# Designing a minibinder against bacterial cytidine deaminase

The surface in question on this bacterial cytidine deaminase is a patchwork: the start of the chain, several strands, short stretches of helix and a loop rich in acidic residues. The binder is a helical protein of 76 residues.

Target sequence: MILTKSILSAYEKGLAAQENSYAPYSNFKVGAALKVQGSDEIFVGCNVENASYGATICAERNAIWSSVAKLGKQKLDFLIVITNTEEPSVPCALCLQVLSEFDEGDLPIYLANHEGIKYMIYLCELLPRPFTSFPKNNEVVIE

Starting binder: MTLTSVNRTLASLIRSGDRDGLRREVRRLRRSRRRLRRLLRRMPITRTRRLFRQLIAAIRDNDVDAVIQIVRELTA

The predicted pose of the binder on its target:
């Protein structure tokens, strides 16, 4: 696992964002740090829970949507996900599907806790066949 | 220019210990980063493409130490 200066700097920003997590129902605090190709800026997020769990927003989507709100659609460089668990957690399926809108599958995802970055895994290893709106190889059949 | 030829040039500079030449080549490639990304998109999603993606990012950031580590992984 190769940890660049940019990745280590983003980890610290994601840690800071994790402190702002609103997780009164699960106590599962998540921070995220996202680097996009079109900017040197690190976009951060934290999870914001709702009593209706379907309305909960994960840290990863928070960071992605923040980047789109500021810069529009960008290709991704890397994502860091920080959890308050001894063993870091992978992004949920909804977050993986959202990431797949912005990356072809070789996005490095760094999984971390307060002790540091523990693992790196590629998006395609977690979600190898995401749903896409119009796959290039398939035409819609109209009868 | 191909991504394989880019790796060979960088690997040669690393093997020779030519750190100034390596820094100059990284700066040169950084100016061609759009071309490098186009070449990457033509590759199938493999371990080799994943390493080249990281290499292009390290070149963009002018991170010579990361370039050395990634080129060594590509050569291993």
């Amino acid at each position: 696992m190769i940890l660049t200066k940019s990745i280590l700097s983003a980890y610290e920003k994601g840690l800071a964002a994790q402190e702002n997590s609103y997780a009164p129902y699960s106590n599962f605090k998540v921070g995220a740090a996202l680097k996009v190709q079109g900017s040197d800026e690190i976009f951060v997020g934290c999870n914001v829970e709702n009593a209706s769990y379907g309305a909960t927003i994960c840290a990863e989507r928070n960071a992605i949507w923040s980047s789109v709100a500021k810069l529009g659609k960008q290709k991704l460089d890397f994502l860091i996900v920080i959890t308050n668990t001894e063993e870091p957690s992978v992004p949920c399926a909804l977050c993986l599907q959202v990431l797949s809108e912005f990356d072809e599958g070789d996005l490095p995802i760094y999984l971390a806790n307060h002790e540091g970055i523990k693992y790196m895994i590629y998006l395609c290893e977690l979600l190898p066949r995401p749903f896409t709106s119009f796959p290039k190889n398939n035409e819609v059949v109209i009868e | 220019m191909t991504l394989t030829s880019v790796n060979r040039t960088l690997a040669s500079l690393i093997r020779s210990g030519d750190r100034d030449g390596l820094r100059r080549e990284v700066r040169r490639l950084r100016r061609s980063r759009r071309r490098l990304r186009r070449l990457l998109r033509r590759m199938p999603i493999t371990r080799t493409r994943r390493l080249f993606r990281q290499l292009i990012a390290a070149i963009r950031d002018n991170d010579v130490d990361a370039v050395i580590q990634i080129v060594r992984e590509l050569t291993a």

All structures and outcomes here come from prediction, and none from a laboratory measurement. Each candidate adds substitutions to the reference, the best design so far, and is compared with it. The first reference is the starting binder, which has no dependable placement on the target.

## The binder's third and fourth helices

Q: What does R53K, in the third helix, do?

A: It gives a predicted loss. Lysine keeps the positive charge, but neither version docks reliably, so there are no contacts to explain the difference.

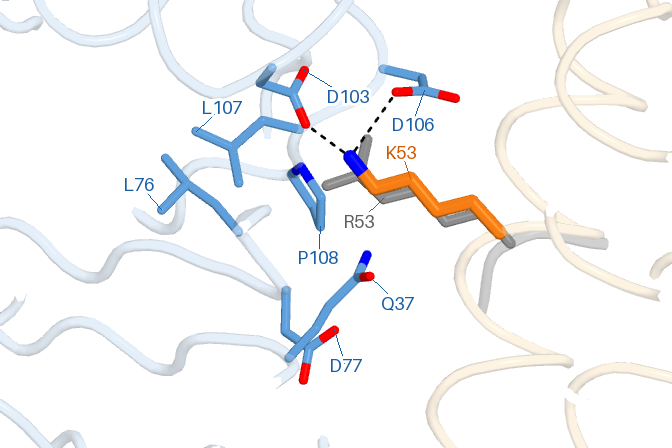
R53K near target D103, D106 and P108, with the old side chain gray, the new one orange and target residues blue. Dashes in these pictures mark polar contacts in a single prediction; the discussion ignores those that don't recur across predictions.

Q: How does A57M, one turn along, fare?

A: The modelled interface improves, and this becomes the reference. The binder now takes a definite position, with M57 against target D77 and F78. The long, flexible side chain probably reaches a surface that alanine cannot.

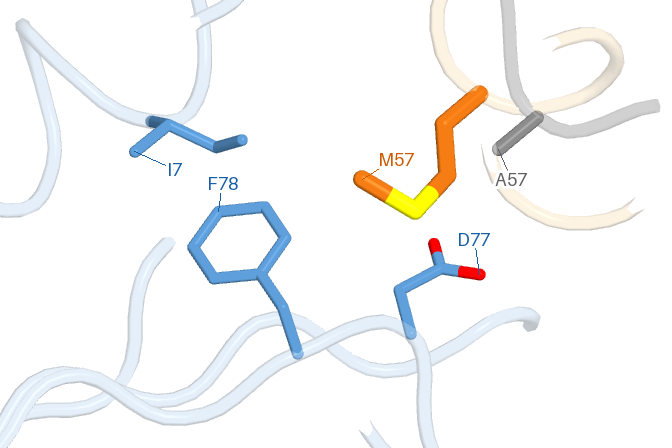
A57M with target I7, D77 and F78.

Q: And I70W, in the fourth helix?

A: It ranks lower and is dropped. I70 rests against target I2, whereas with tryptophan the docking becomes uncertain. The bulky ring may not fit there.

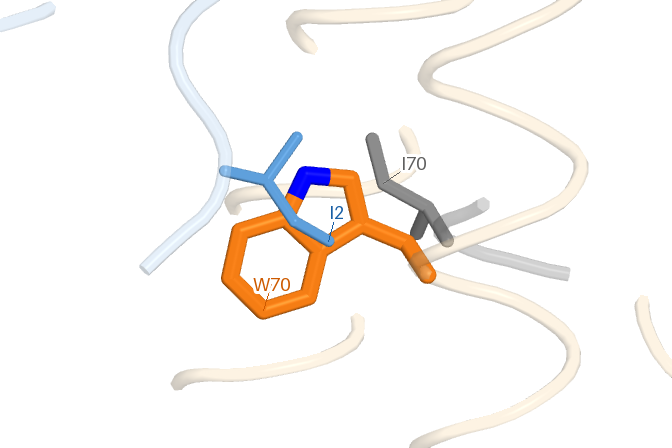
I70W with target I2.

Q: What happens with R53L and M57I together?

A: The predicted loss is large, and the binder has no reliable placement. In the reference, R53 forms salt bridges with target D103 and D106, hydrogen-bonds to the backbone of L76, D77 and D106, and lies against L107 and P108. Leucine cannot supply those polar bonds, and isoleucine has less reach than methionine. Either change could be responsible.

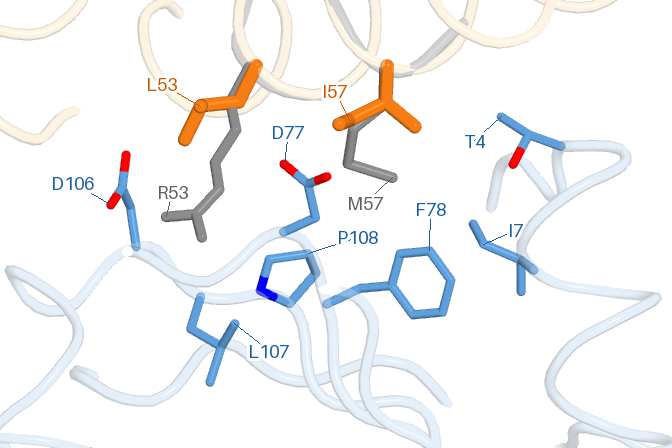
R53L and M57I laid onto the earlier design's pose, with target D77, F78, D106 and P108.

Q: What about Q54I, also in the third helix?

A: It brings a large predicted gain and joins A57M in the reference. Glutamine's hydrogen bond to target Y122 gives way to a nonpolar contact with P108, which plausibly suits this patch better. Binder D61 also gains contacts with target T4 and S6, although binder R37 loses its salt bridge to target D77.

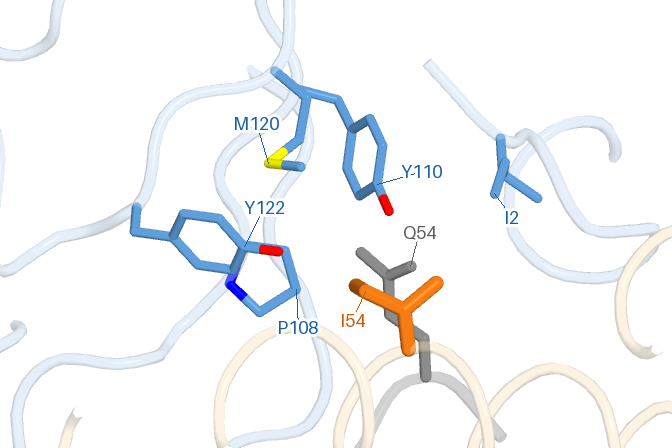
Q54I with target I2, P108 and Y122.

## The edges of the interface

Q: How do R37I, in the second helix, and D61E, at the end of the third, compare with the reference?

A: The pair is expected to be a much weaker binder. I37 only grazes target Q37, which arginine lay against. E61 still hydrogen-bonds to target T4 and S6 but loses aspartate's bonds to the K5 and S6 backbone, perhaps because it is longer. Binder I54 also leaves target P108. The two effects cannot be separated.

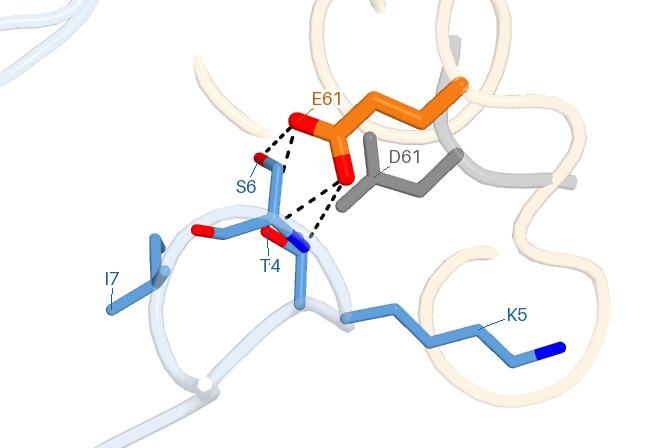
D61E with target T4, K5 and S6.

Q: What if R37Y is paired with R49H, early in the third helix?

A: The modelled interface deteriorates sharply. Y37 keeps the contact with target Q37 and adds a hydrogen bond to D77. H49 hydrogen-bonds to target D106, but arginine's salt bridges to E104 and D106 are gone. Mostly neutral histidine may suit this acidic loop poorly, though the tyrosine could also contribute.

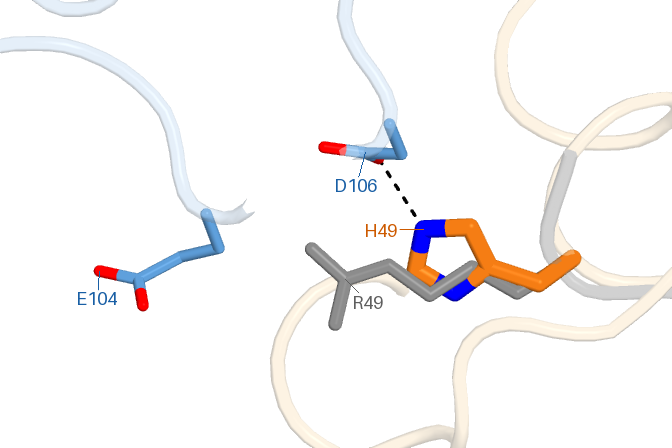
R49H with target E104 and D106.

Q: Does T48P, at the start of the third helix, matter?

A: The ranking is essentially unchanged, and the reference stays. Neither residue keeps a contact with the target, and proline is often tolerated in a helix's first turn.

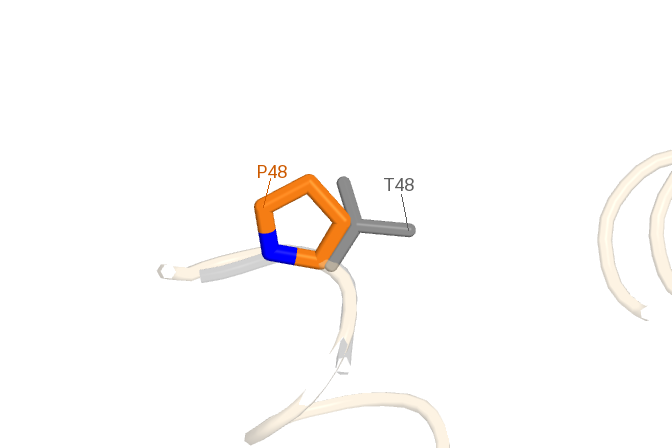
T48P, with no target residue close enough to draw.

Q: What does Q69Y do in the fourth helix?

A: It makes a far poorer predicted binder. Both glutamine and tyrosine touch target I2, so the contacts leave the loss unexplained.

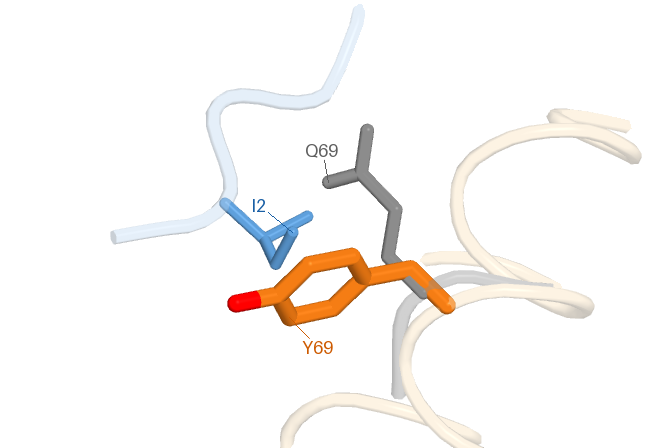
Q69Y with target I2.

## Around the target's acidic loop

Q: What follows from R53E?

A: A large predicted loss follows, and the docking is no longer dependable. Glutamate puts a negative charge where arginine paired with target D103 and D106, so repulsion is likely. Charge may not be everything, since lysine also ranked lower, albeit in the poorly placed starting design.

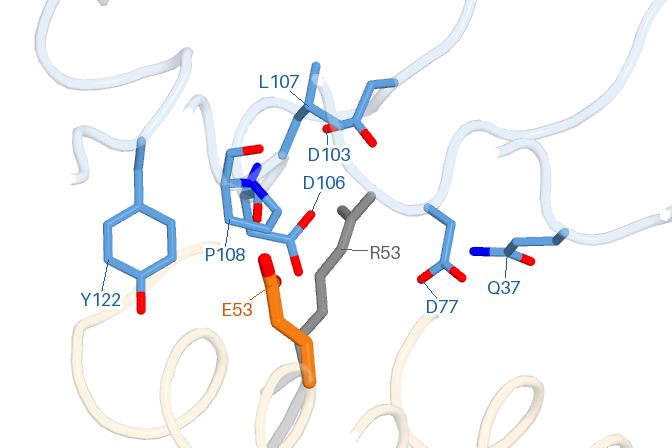
R53E laid onto the earlier design's pose, with target D77, D103 and D106.

Q: How do I45Y, in the loop before the third helix, and L51F, within that helix, fare?

A: Together they rank far lower. I45 touches target E104 and G105, while Y45 keeps only E104, and binder R49 sits less closely against target D106. Position 51 merely brushes target Y122 with either residue. The larger rings may disturb the fit, but neither is tested alone.

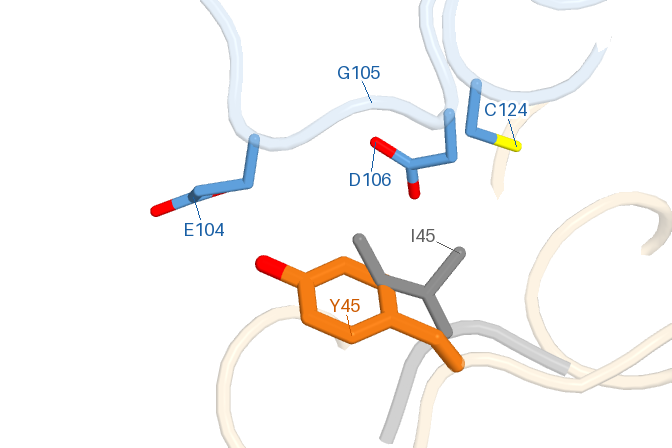
I45Y with target E104, G105 and D106.

Q: What about T46S, in the same binder loop?

A: It is a poorer predicted binder. Neither residue holds a target contact, and binder I45 even gains one with target D106. Any cost may lie in the loop's own shape, which the contacts do not reveal.

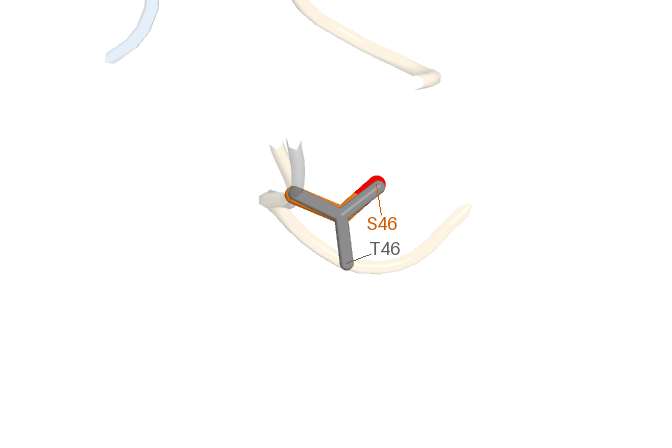
T46S, with no target residue close enough to draw.

Q: What do R49K and R53H do together?

A: The modelled interface deteriorates. Both positions lose their salt bridges to the target's acidic loop, and the binder shifts: K49 lies against target Y122, while H53 touches P108 and hydrogen-bonds to Y122. These new contacts apparently do not make up for what the arginines supplied.

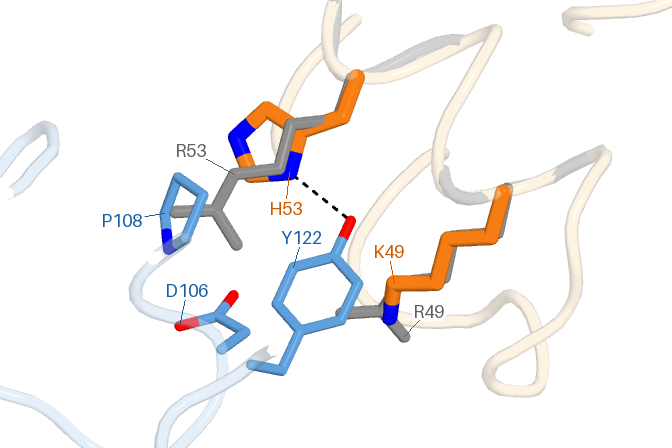
R53H and R49K with target D106, P108 and Y122, the old binder laid onto the new pose.

## The outer helices and the nonpolar patch

Q: How does N7R, in the first helix, fare alongside I70V?

A: The pair is expected to be a stronger binder, and both substitutions enter the reference. Position 7 has no lasting target contact before or after, and V70 still touches target I2. Binder I54 now reaches target I2 too, and binder D63 hydrogen-bonds to the target's K5 backbone. The smaller valine may allow a closer approach, but the credit cannot be assigned to it alone.

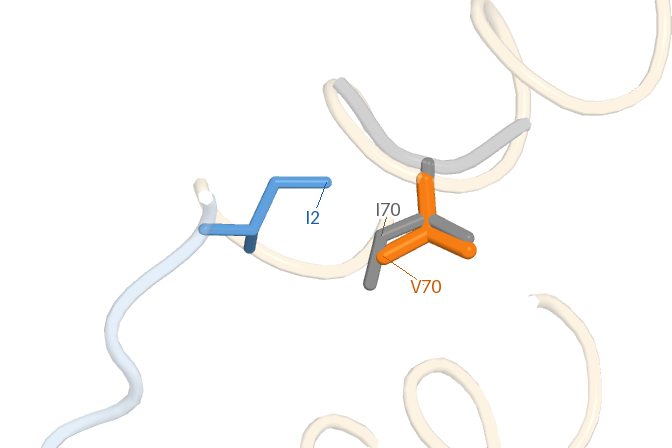
I70V with target I2.

Q: What happens when L13I, in the first helix, accompanies T46S?

A: The candidate ranks lower. Neither position engages the target, though binder I45 trades target G105 for D106. T46S gave a loss by itself earlier, so L13I need not be the cause.

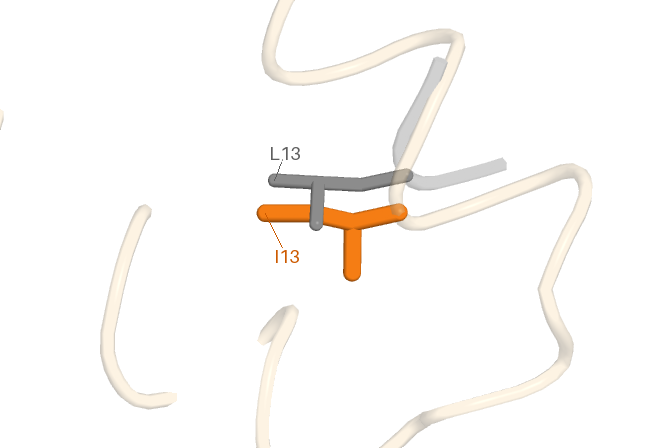
L13I, with no target residue close enough to draw.

Q: And S16A with T75D, in the first and fourth helices?

A: The prediction holds about level, so the reference is kept. Neither site makes a regular contact with the target, which fits the lack of effect.

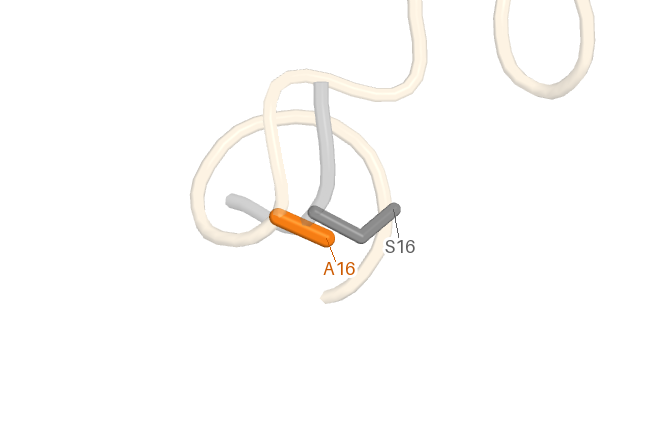
S16A, with no target residue close enough to draw.

Q: What does I54F do in the third helix?

A: It gives a predicted loss. Phenylalanine keeps isoleucine's contacts with target I2 and P108 and adds M120 and Y122. However, binder I45, R49 and R53 lose contacts with target G105, D106 and L107, respectively. The ring may lever the binder away from the acidic loop, so touching more residues need not help.

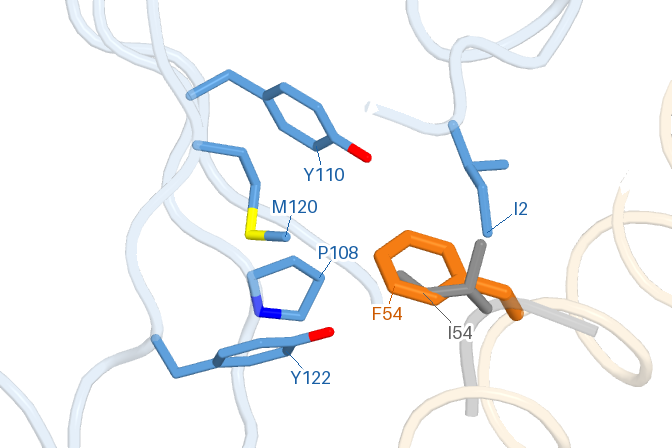
I54F with target I2, P108, M120 and Y122.

Q: What is the effect of L40E, in the second helix?

A: The modelled interface deteriorates greatly. Leucine only skims target D106, but glutamate brings a like charge close to it. Repulsion probably explains why binder I45 and R49 lose some contact with that target loop.

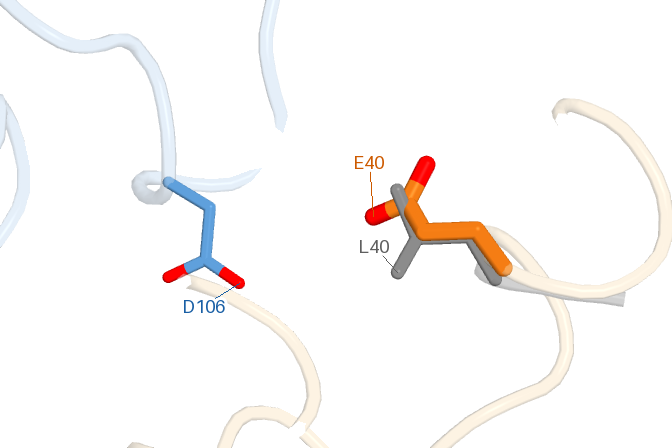
L40E with target D106.

## What this target wants

The best design carries A57M, Q54I, N7R and I70V. It ranks far above the start, and its interface is predicted with confidence.

Final binder: MTLTSVRRTLASLIRSGDRDGLRREVRRLRRSRRRLRRLLRRMPITRTRRLFRILIMAIRDNDVDAVIQVVRELTA

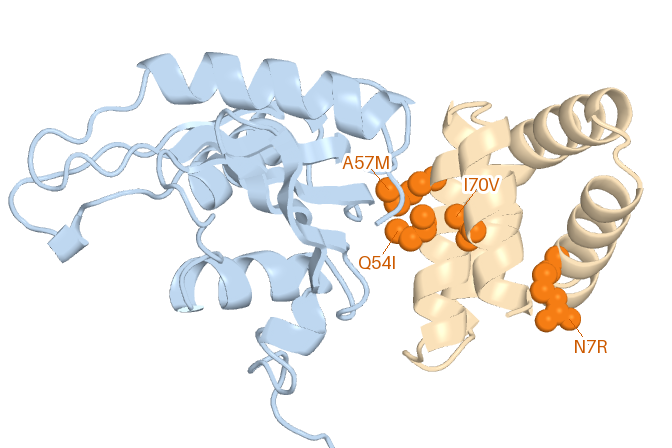
The final complex, with the target pale blue, the binder pale orange and side chains that differ from the start as orange spheres.

The predictions favor a third helix that combines positive charge with moderately sized nonpolar side chains. Binder R53 bridges target D103 and D106 and bonds to the nearby backbone, while R49 pairs with target E104 and D106. Every candidate replacing either arginine ranks lower, though R49 is never changed alone. Isoleucine at 54 fits target I2 and P108 better than the polar or aromatic alternatives, and methionine at 57 reaches target I7, F78 and P108.

Around this core, binder D61 hydrogen-bonds to target T4, K5 and S6, and Q69 and a compact V70 cover target I2. Binder R50 and R60 form salt bridges with target E125 and D77, although neither is tested by substitution.

The predictions argue against negative charge at binder positions 40 and 53, beside the acidic loop, and against large aromatic rings at 54, 69 and 70. They also favor keeping T46, even though it makes no lasting contact with the target.